# Side-chain swaps in a nanobody against a Streptomyces I36 protein

A site built from β-strands and tyrosine-rich loops poses a mixed chemical problem: a binder has to cover nonpolar side chains while satisfying the polar groups that it shields from water. The target here, a peptidase inhibitor family I36 protein from Streptomyces, presented such a surface.

Target sequence: MASPENARPRWKTRLAPLGVAAAAVLSMTGAQPAAADTQGSTCPYPYVCFYNSLDYYGTYFQRYRDVTSTYQSVPARSGYLTVVNTRNDDVAYVRYIFNGQTQVQCMRPGTSFGVTNGRATGIRISSSSTC

Starting nanobody: EVQLLESGGGLVQPGGSLRLSCAASGFTLSYYLMSWVRQAPGKGPEWVSGIIGKGGDKYYADSVKGRFTISRDNSKNTLYLQMNSLRAEDTAVYYCAKDDYEGALFFFNGYRGQGTLVTVSS

In silico complex, binder last:
């Protein structure tokens, strides 16, 4: 583990988020994820979504929305793990195994994280907005 | 001020090659997770590839493994994507993105440039 730093610098950018404004060259029709998630992910509000890839624009394998006092079980998947918390006011505690050790990531509202080799085991959404 | 400027897009035939560049300013590129994200017309975005930190570990979506290579030149603070064996489904606007990382953990909330259009068509 290189750094325990969890805080990220806040900075402003004049660049727009990824959007559809520049994508008008070719119209393609077909099955696709919900368009409402093109800003950040395919995970719909107010869910916490679990992906077996680093591509959170693709398909999640499980999603959760209930605030609970105990961890809810997450189906086992090996390899890349990405988790997206779309909630506005709730943290999500994600329990996962990395290098054989149980880890817990506290996800602030509106954040996401990925792990290159992780297996989620549990999720607990709290009504608290702070970790 | 953080800025990302993609370039190198264009029209190419299937089977062809193209190299994209992303010039970064306002930060040191090698301290971050740098990624390429693409968005085909009428579709949602798709993460393509990423490269991290001092070690330069590289990550690829399954759809591009073996065909695309991410790299960087730290002296020019520039990210690259070499795209070989291009297919019609690679047609998209390609964006570079800057995200945080800590060891094997990635924190996706990054900035994206304005993008560069790649069209793969006979």
């Amino acid at each position: 583990m290189a750094s325990p730093e969890n805080a990220r610098p806040r900075w402003k950018t004049r660049l727009a988020p990824l959007g559809v404004a520049a994508a008008a060259v070719l119209s393609m029709t077909g099955a696709q994820p919900a368009a409402a998630d093109t800003q950040g992910s395919t995970c719909p509000y107010p869910y916490v979504c679990f992906y077996n890839s680093l591509d959170y624009y693709g398909t999640y394998f499980q999603r959760y929305r209930d605030v609970t006092s105990t961890y809810q079980s997450v189906p086992a998947r090996s390899g890349y793990l990405t988790v997206v918390n779309t909630r506005n006011d709730d943290v999500a505690y994600v329990r996962y195994i990395f290098n054989g050790q149980t880890q817990v990531q506290c996800m602030r509202p509106g954040t996401s994280f990925g792990v290159t080799n992780g297996r989620a085991t549990g999720i607990r959404i709290s009504s608290s907005s702070t970790c | 001020e953080v800025q990302l400027l993609e370039s190198g897009g264009g029209l190419v035939q299937p089977g062809g090659s193209l190299r994209l560049s992303c010039a970064a300013s306002g930060f040191t590129l090698s301290y971050y997770l740098m990624s390429w994200v693409r968005q085909a017309p009428g579709k949602g975005p798709e993460w393509v590839s990423g490269i991290i930190g001092k070690g330069g570990d590289k990550y690829y979506a399954d759809s591009v493994k073996g065909r695309f290579t991410i790299s960087r030149d730290n002296s020019k603070n520039t990210l690259y994507l070499q795209m070989n064996s291009l297919r019609a489904e690679d047609t998209a606007v390609y964006y570079c993105a800057k995200d945080d990382y800590e060891g094997a953990l990635f924190f996706f909330n990054g900035y994206r440039g304005q993008g560069t259009l790649v069209t793969v068509s006979s």

Numbering runs sequentially along each chain and follows no antibody scheme. All structures and outcomes were predicted by a model, so experiments might show different effects on binding. Each variant was made from the incumbent, the best design so far, and compared with it.

## G103N

Swapping glycine for asparagine in CDR3 gave a variant that underperformed badly in silico. Binder G103 had no stable target contact, and the variant could not be placed reliably. Contacts did not explain the loss, though the loop may need a backbone shape that glycine adopts easily.

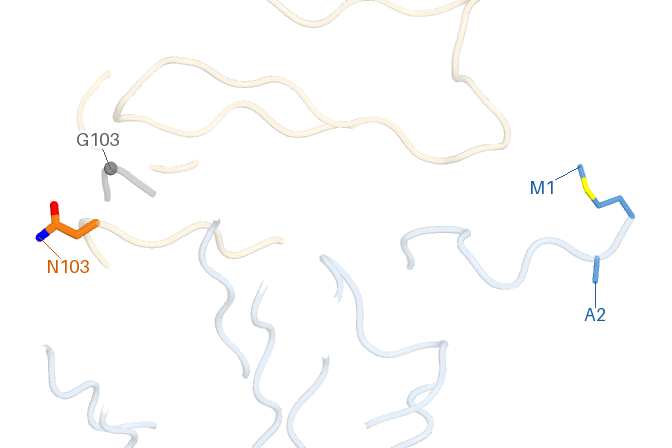
G103N beside target M1 and A2, with the old residue gray, the new side chain orange and target residues blue. Each close-up shows one of several predicted models, with close polar atoms joined by dashes; the text goes by what most predictions agree on, which may be fewer bonds.

## E102S and F106I

This CDR3 pair underperformed the incumbent in silico. Binder E102 had only grazed target P4, whereas binder F106 had rested against target L54, G114 and T116, with a backbone-to-backbone hydrogen bond to G114. No dependable pose emerged, and this variant alone could not apportion the loss.

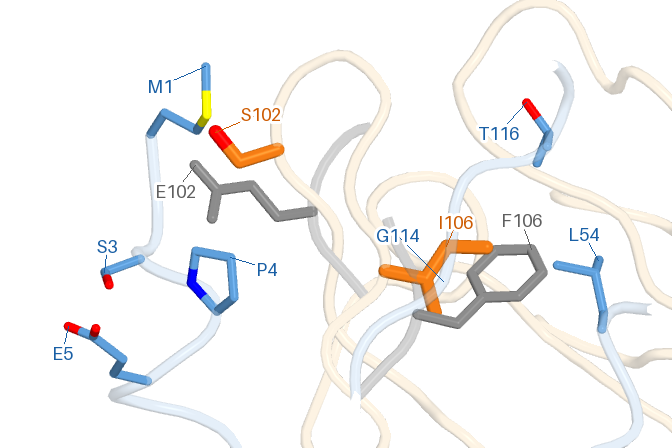
E102S and F106I, shown with target residues including P4, L54, G114 and T116.

## F106N

Asparagine at binder position 106 underperformed by a wide margin in silico. The variant's placement was uncertain, but a small polar amide was probably a poor substitute for the ring that had covered target L54.

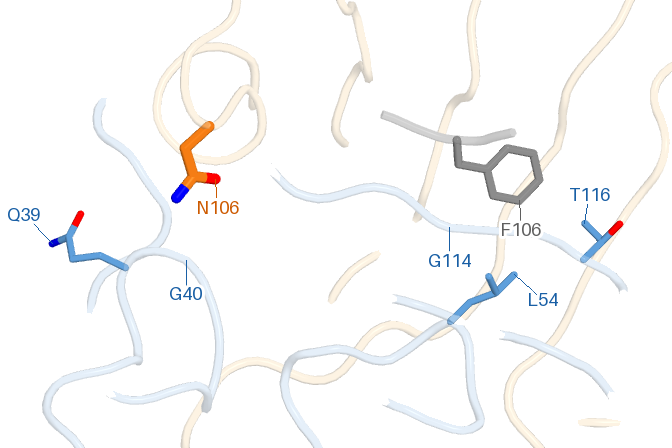
F106N overlaid on the earlier pose, near target L54, G114 and T116.

## A104L

With leucine replacing this CDR3 alanine, the design underperformed in silico. Binder A104 had touched target F98 and hydrogen-bonded to the backbone of target T116. The new pose was unresolved, so crowding of that backbone pairing by the larger side chain remained only a plausible explanation.

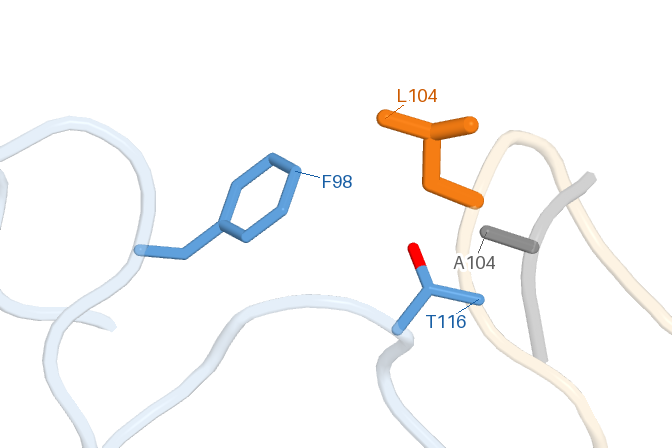
A104L with target F98 and T116.

## Y32R and F106Y

Together, these CDR1 and CDR3 swaps underperformed severely in silico. Binder Y32 had no consistent target partner, while binder F106 had lain against target L54, G114 and T116. Either the added charge or the added hydroxyl could have been costly, and no trustworthy pose was available to distinguish them.

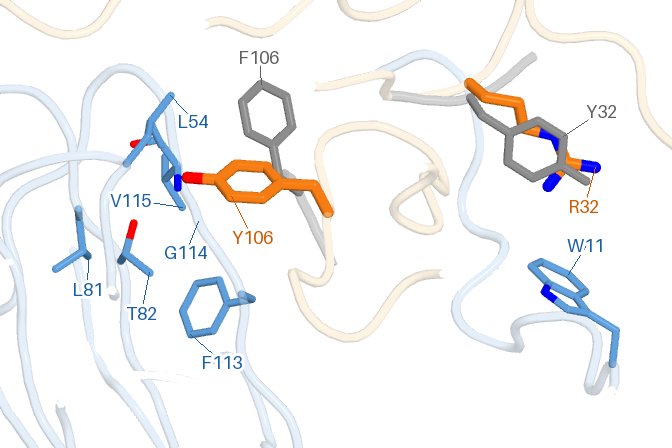
Y32R and F106Y overlaid on the earlier pose, with target residues including W11, L54 and G114.

## F106I alone

On its own, F106I performed about level with the incumbent in silico and was not kept. Isoleucine retained contact with target L54 and G114, including the backbone hydrogen bond, but no longer reached target T116. The pose moved, and binder F108 lost a hydrogen bond to target S112. A nonaromatic hydrophobe apparently sufficed, which suggested that E102S, alone or in combination, had hurt the earlier pair.

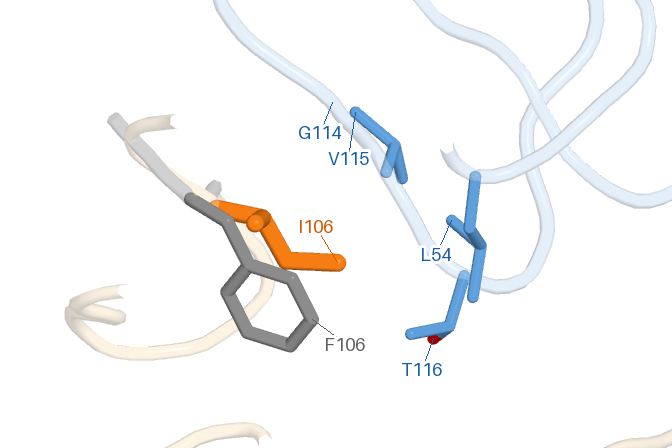
F106I beside target L54, G114, V115 and T116.

## L105Y

Tyrosine at this CDR3 position underperformed leucine in silico. Binder L105 had nestled against the target strand residues F113 and V115. The variant had no reliable placement, but a longer, rigid side chain with a polar tip may have fitted that hydrophobic patch poorly.

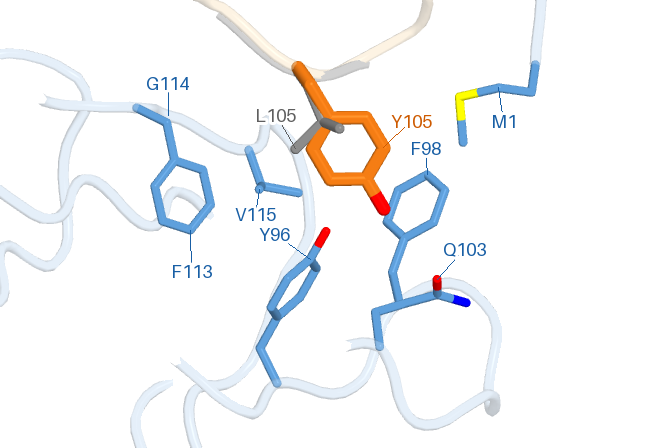
L105Y overlaid on the earlier pose, with target residues including Y96, F98, F113 and V115.

## E102G

The E102G variant underperformed heavily in silico. Its pose was uncertain, and the glutamate's faint contact with target P4 hardly explained so large a drop. Because both variants lacking binder E102 had fared poorly, that residue may have supported the shape of CDR3.

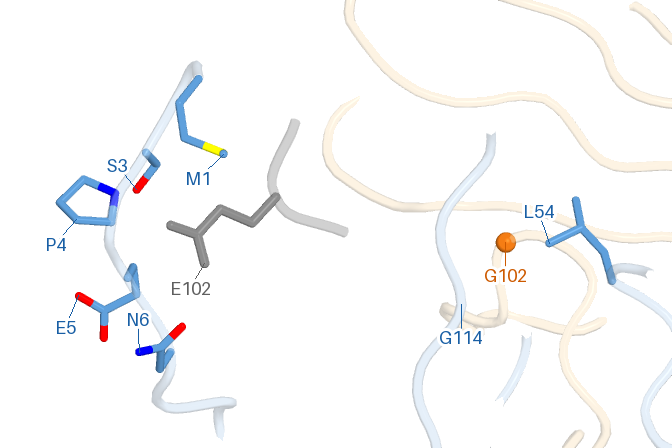
E102G overlaid on the earlier pose, with target residues including S3, P4 and E5.

## F108W and Y111L

In silico, this double CDR3 swap underperformed the incumbent, which was still the starting design. Binder F108 had contacted target Y56, T82, F113 and G114, and binder Y111 had leaned on target W11 and K12. Enlarging one ring or removing the other could have disturbed packing, but the new contacts could not be established.

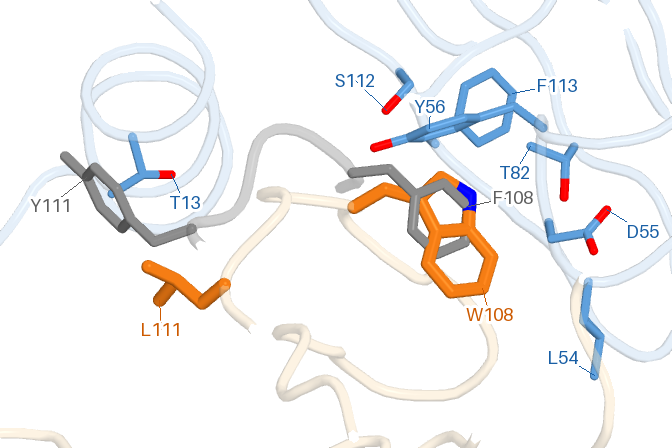
F108W and Y111L, with target residues including Y56, T82, S112 and F113.

## A104G and G110N

These two CDR3 swaps outperformed the incumbent in silico, and both were carried forward. Binder position 104 gave up its packing against target F98 and its backbone bond to T116, now only brushing target F98, G114 and V115. Binder N110 formed a hydrogen bond to target Y57, where glycine had made no lasting contact.

As the pose shifted, binder F106 gained target V115, and binder F108 lost a hydrogen bond to target S112, although their backbones were paired in the new pose. Added flexibility, the new amide or both may have helped; neither swap was tested alone.

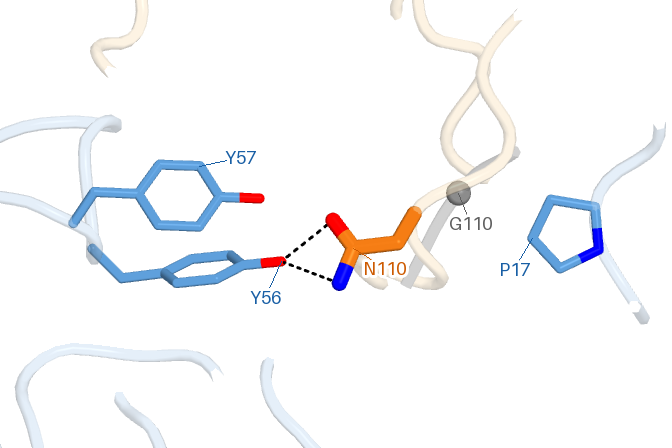
G110N near target P17, Y56 and Y57, with the old binder overlaid on the new pose.

## F108W alone

Tryptophan at binder position 108 greatly underperformed the new incumbent in silico. Phenylalanine had sat among target Y56, T82, S112, F113 and G114, bonded backbone to backbone with S112. In an altered pose, tryptophan merely skimmed target D37, Y56 and S112, suggesting that the indole was too large for this niche.

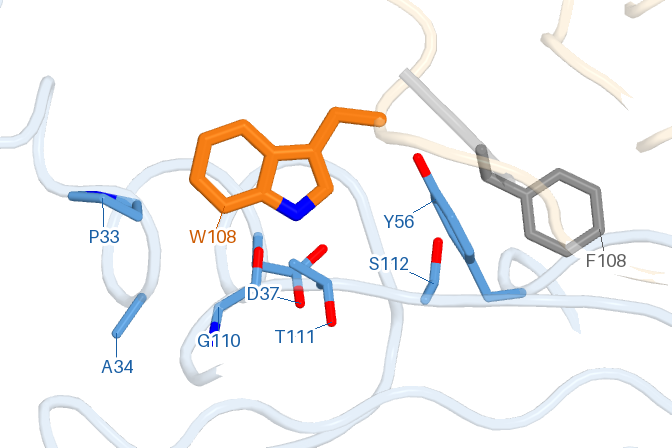
F108W near target D37, Y56 and S112, with the old binder overlaid on the new pose.

## N110D

Replacing the amide with a carboxylate made the design underperform sharply in silico. Binder N110 had hydrogen-bonded to target Y57, and the aspartate variant found no convincing pose. Aspartate is similar in size but lacks a side-chain donor and is costlier to strip of water, either of which might account for the loss.

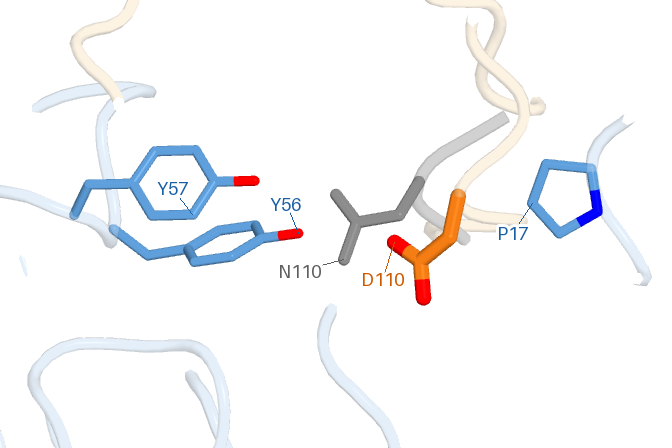
N110D overlaid on the earlier pose, beside target P17, Y56 and Y57.

## Y59N

This CDR2 swap outperformed in silico and became part of the incumbent. Binder Y59 had lain against target Y80 and T116, whereas asparagine touched target L54 and Y80 and hydrogen-bonded to Y80. The pose adjusted, bringing binder L33, W47 and I52 against target L54, Y57 and Y80, respectively, while binder N110 lost its bond to Y57. The smaller side chain may have let its neighbors settle closer to the target loops.

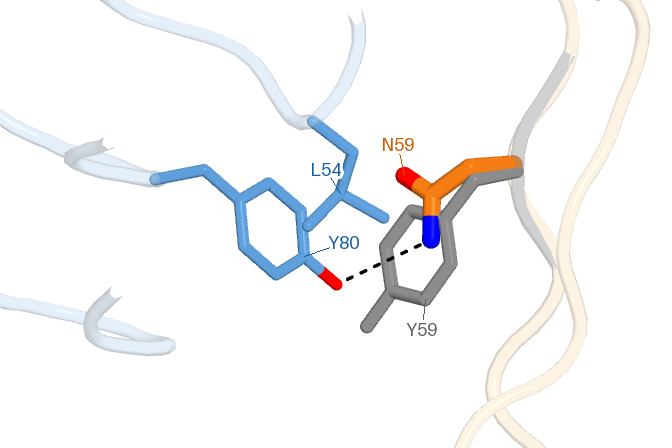
Y59N with target L54 and Y80, the old binder overlaid on the new pose.

## F107K

Lysine at this CDR3 position underperformed by a large margin in silico. Binder F107 had pressed against target F113, but lysine scarcely reached target S112 and F113. In the shifted pose, binder I52 gained target T116, while binder G104 lost a hydrogen bond it had made to T116 in the incumbent, and binder F108 parted from target F113. The ring probably helped hold a hydrophobic cluster together.

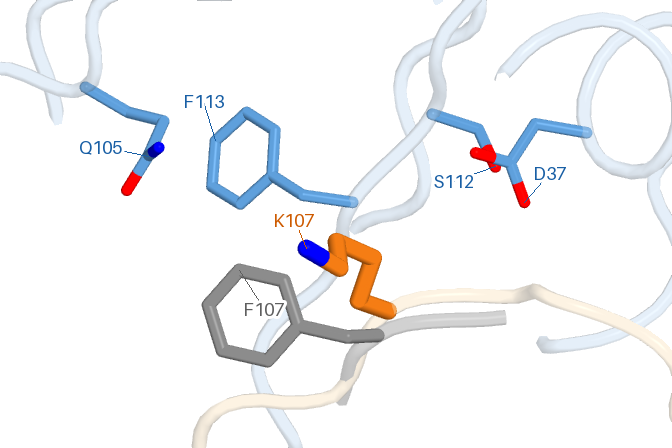
F107K with target D37, Q105, S112 and F113.

## F106I on the Y59N, A104G and G110N background

Here F106I outperformed the incumbent in silico and was kept. Phenylalanine had contacted target L54, Y80, G114, V115 and T116; isoleucine retained only the G114 contact and its backbone hydrogen bond. The pose moved, and binder N59 lost target L54. These sparser contacts did not explain the gain. The same swap had been neutral in the starting design, so its value apparently depended on the surrounding residues.

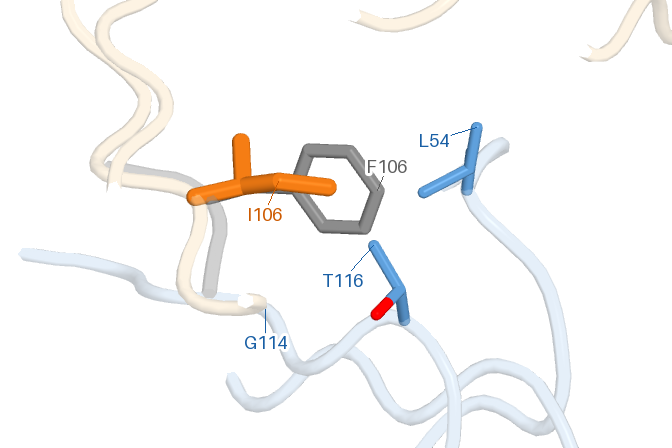
F106I near target L54, G114 and T116, with the old binder overlaid on the new pose.

## Y59N, A104G, F106I and G110N together

The best design carried these four swaps and far outperformed the start in silico, with a confidently predicted interface.

Final nanobody: EVQLLESGGGLVQPGGSLRLSCAASGFTLSYYLMSWVRQAPGKGPEWVSGIIGKGGDKNYADSVKGRFTISRDNSKNTLYLQMNSLRAEDTAVYYCAKDDYEGGLIFFNNYRGQGTLVTVSS

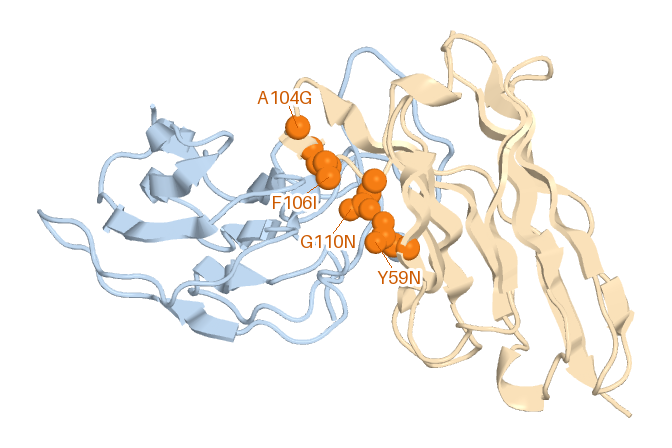
The whole final complex, with the target pale blue, the binder pale orange and side chains that differ from the start as orange spheres.

The predictions favored a CDR3 that paired its backbone with the target's, binder G104 with target T116 and binder I106 with target G114. Hydrophobic side chains flanked this pairing: binder L105 covered target F113 and V115, binder F107 met target F113, and binder F108 sat among target Y56, T82, S112 and F113. Binder position 106 accepted phenylalanine or isoleucine, with isoleucine preferred in the final background.

Beside the target loops, the predictions favored small neutral amides. Binder N59 rested on target Y80, and binder N110, introduced together with G104, ended up hydrogen-bonded to target Y56. Binder L33 and I52 covered target L54, while binder framework residues P45, W47 and R112 engaged target Y57, though none of these was varied.

The predictions argued against replacing binder E102 or G103, despite their scant contacts. They also disfavored extra bulk at binder positions 104, 105 and 108, a small polar residue at 106, a positive charge at 107 and a negative charge at 110.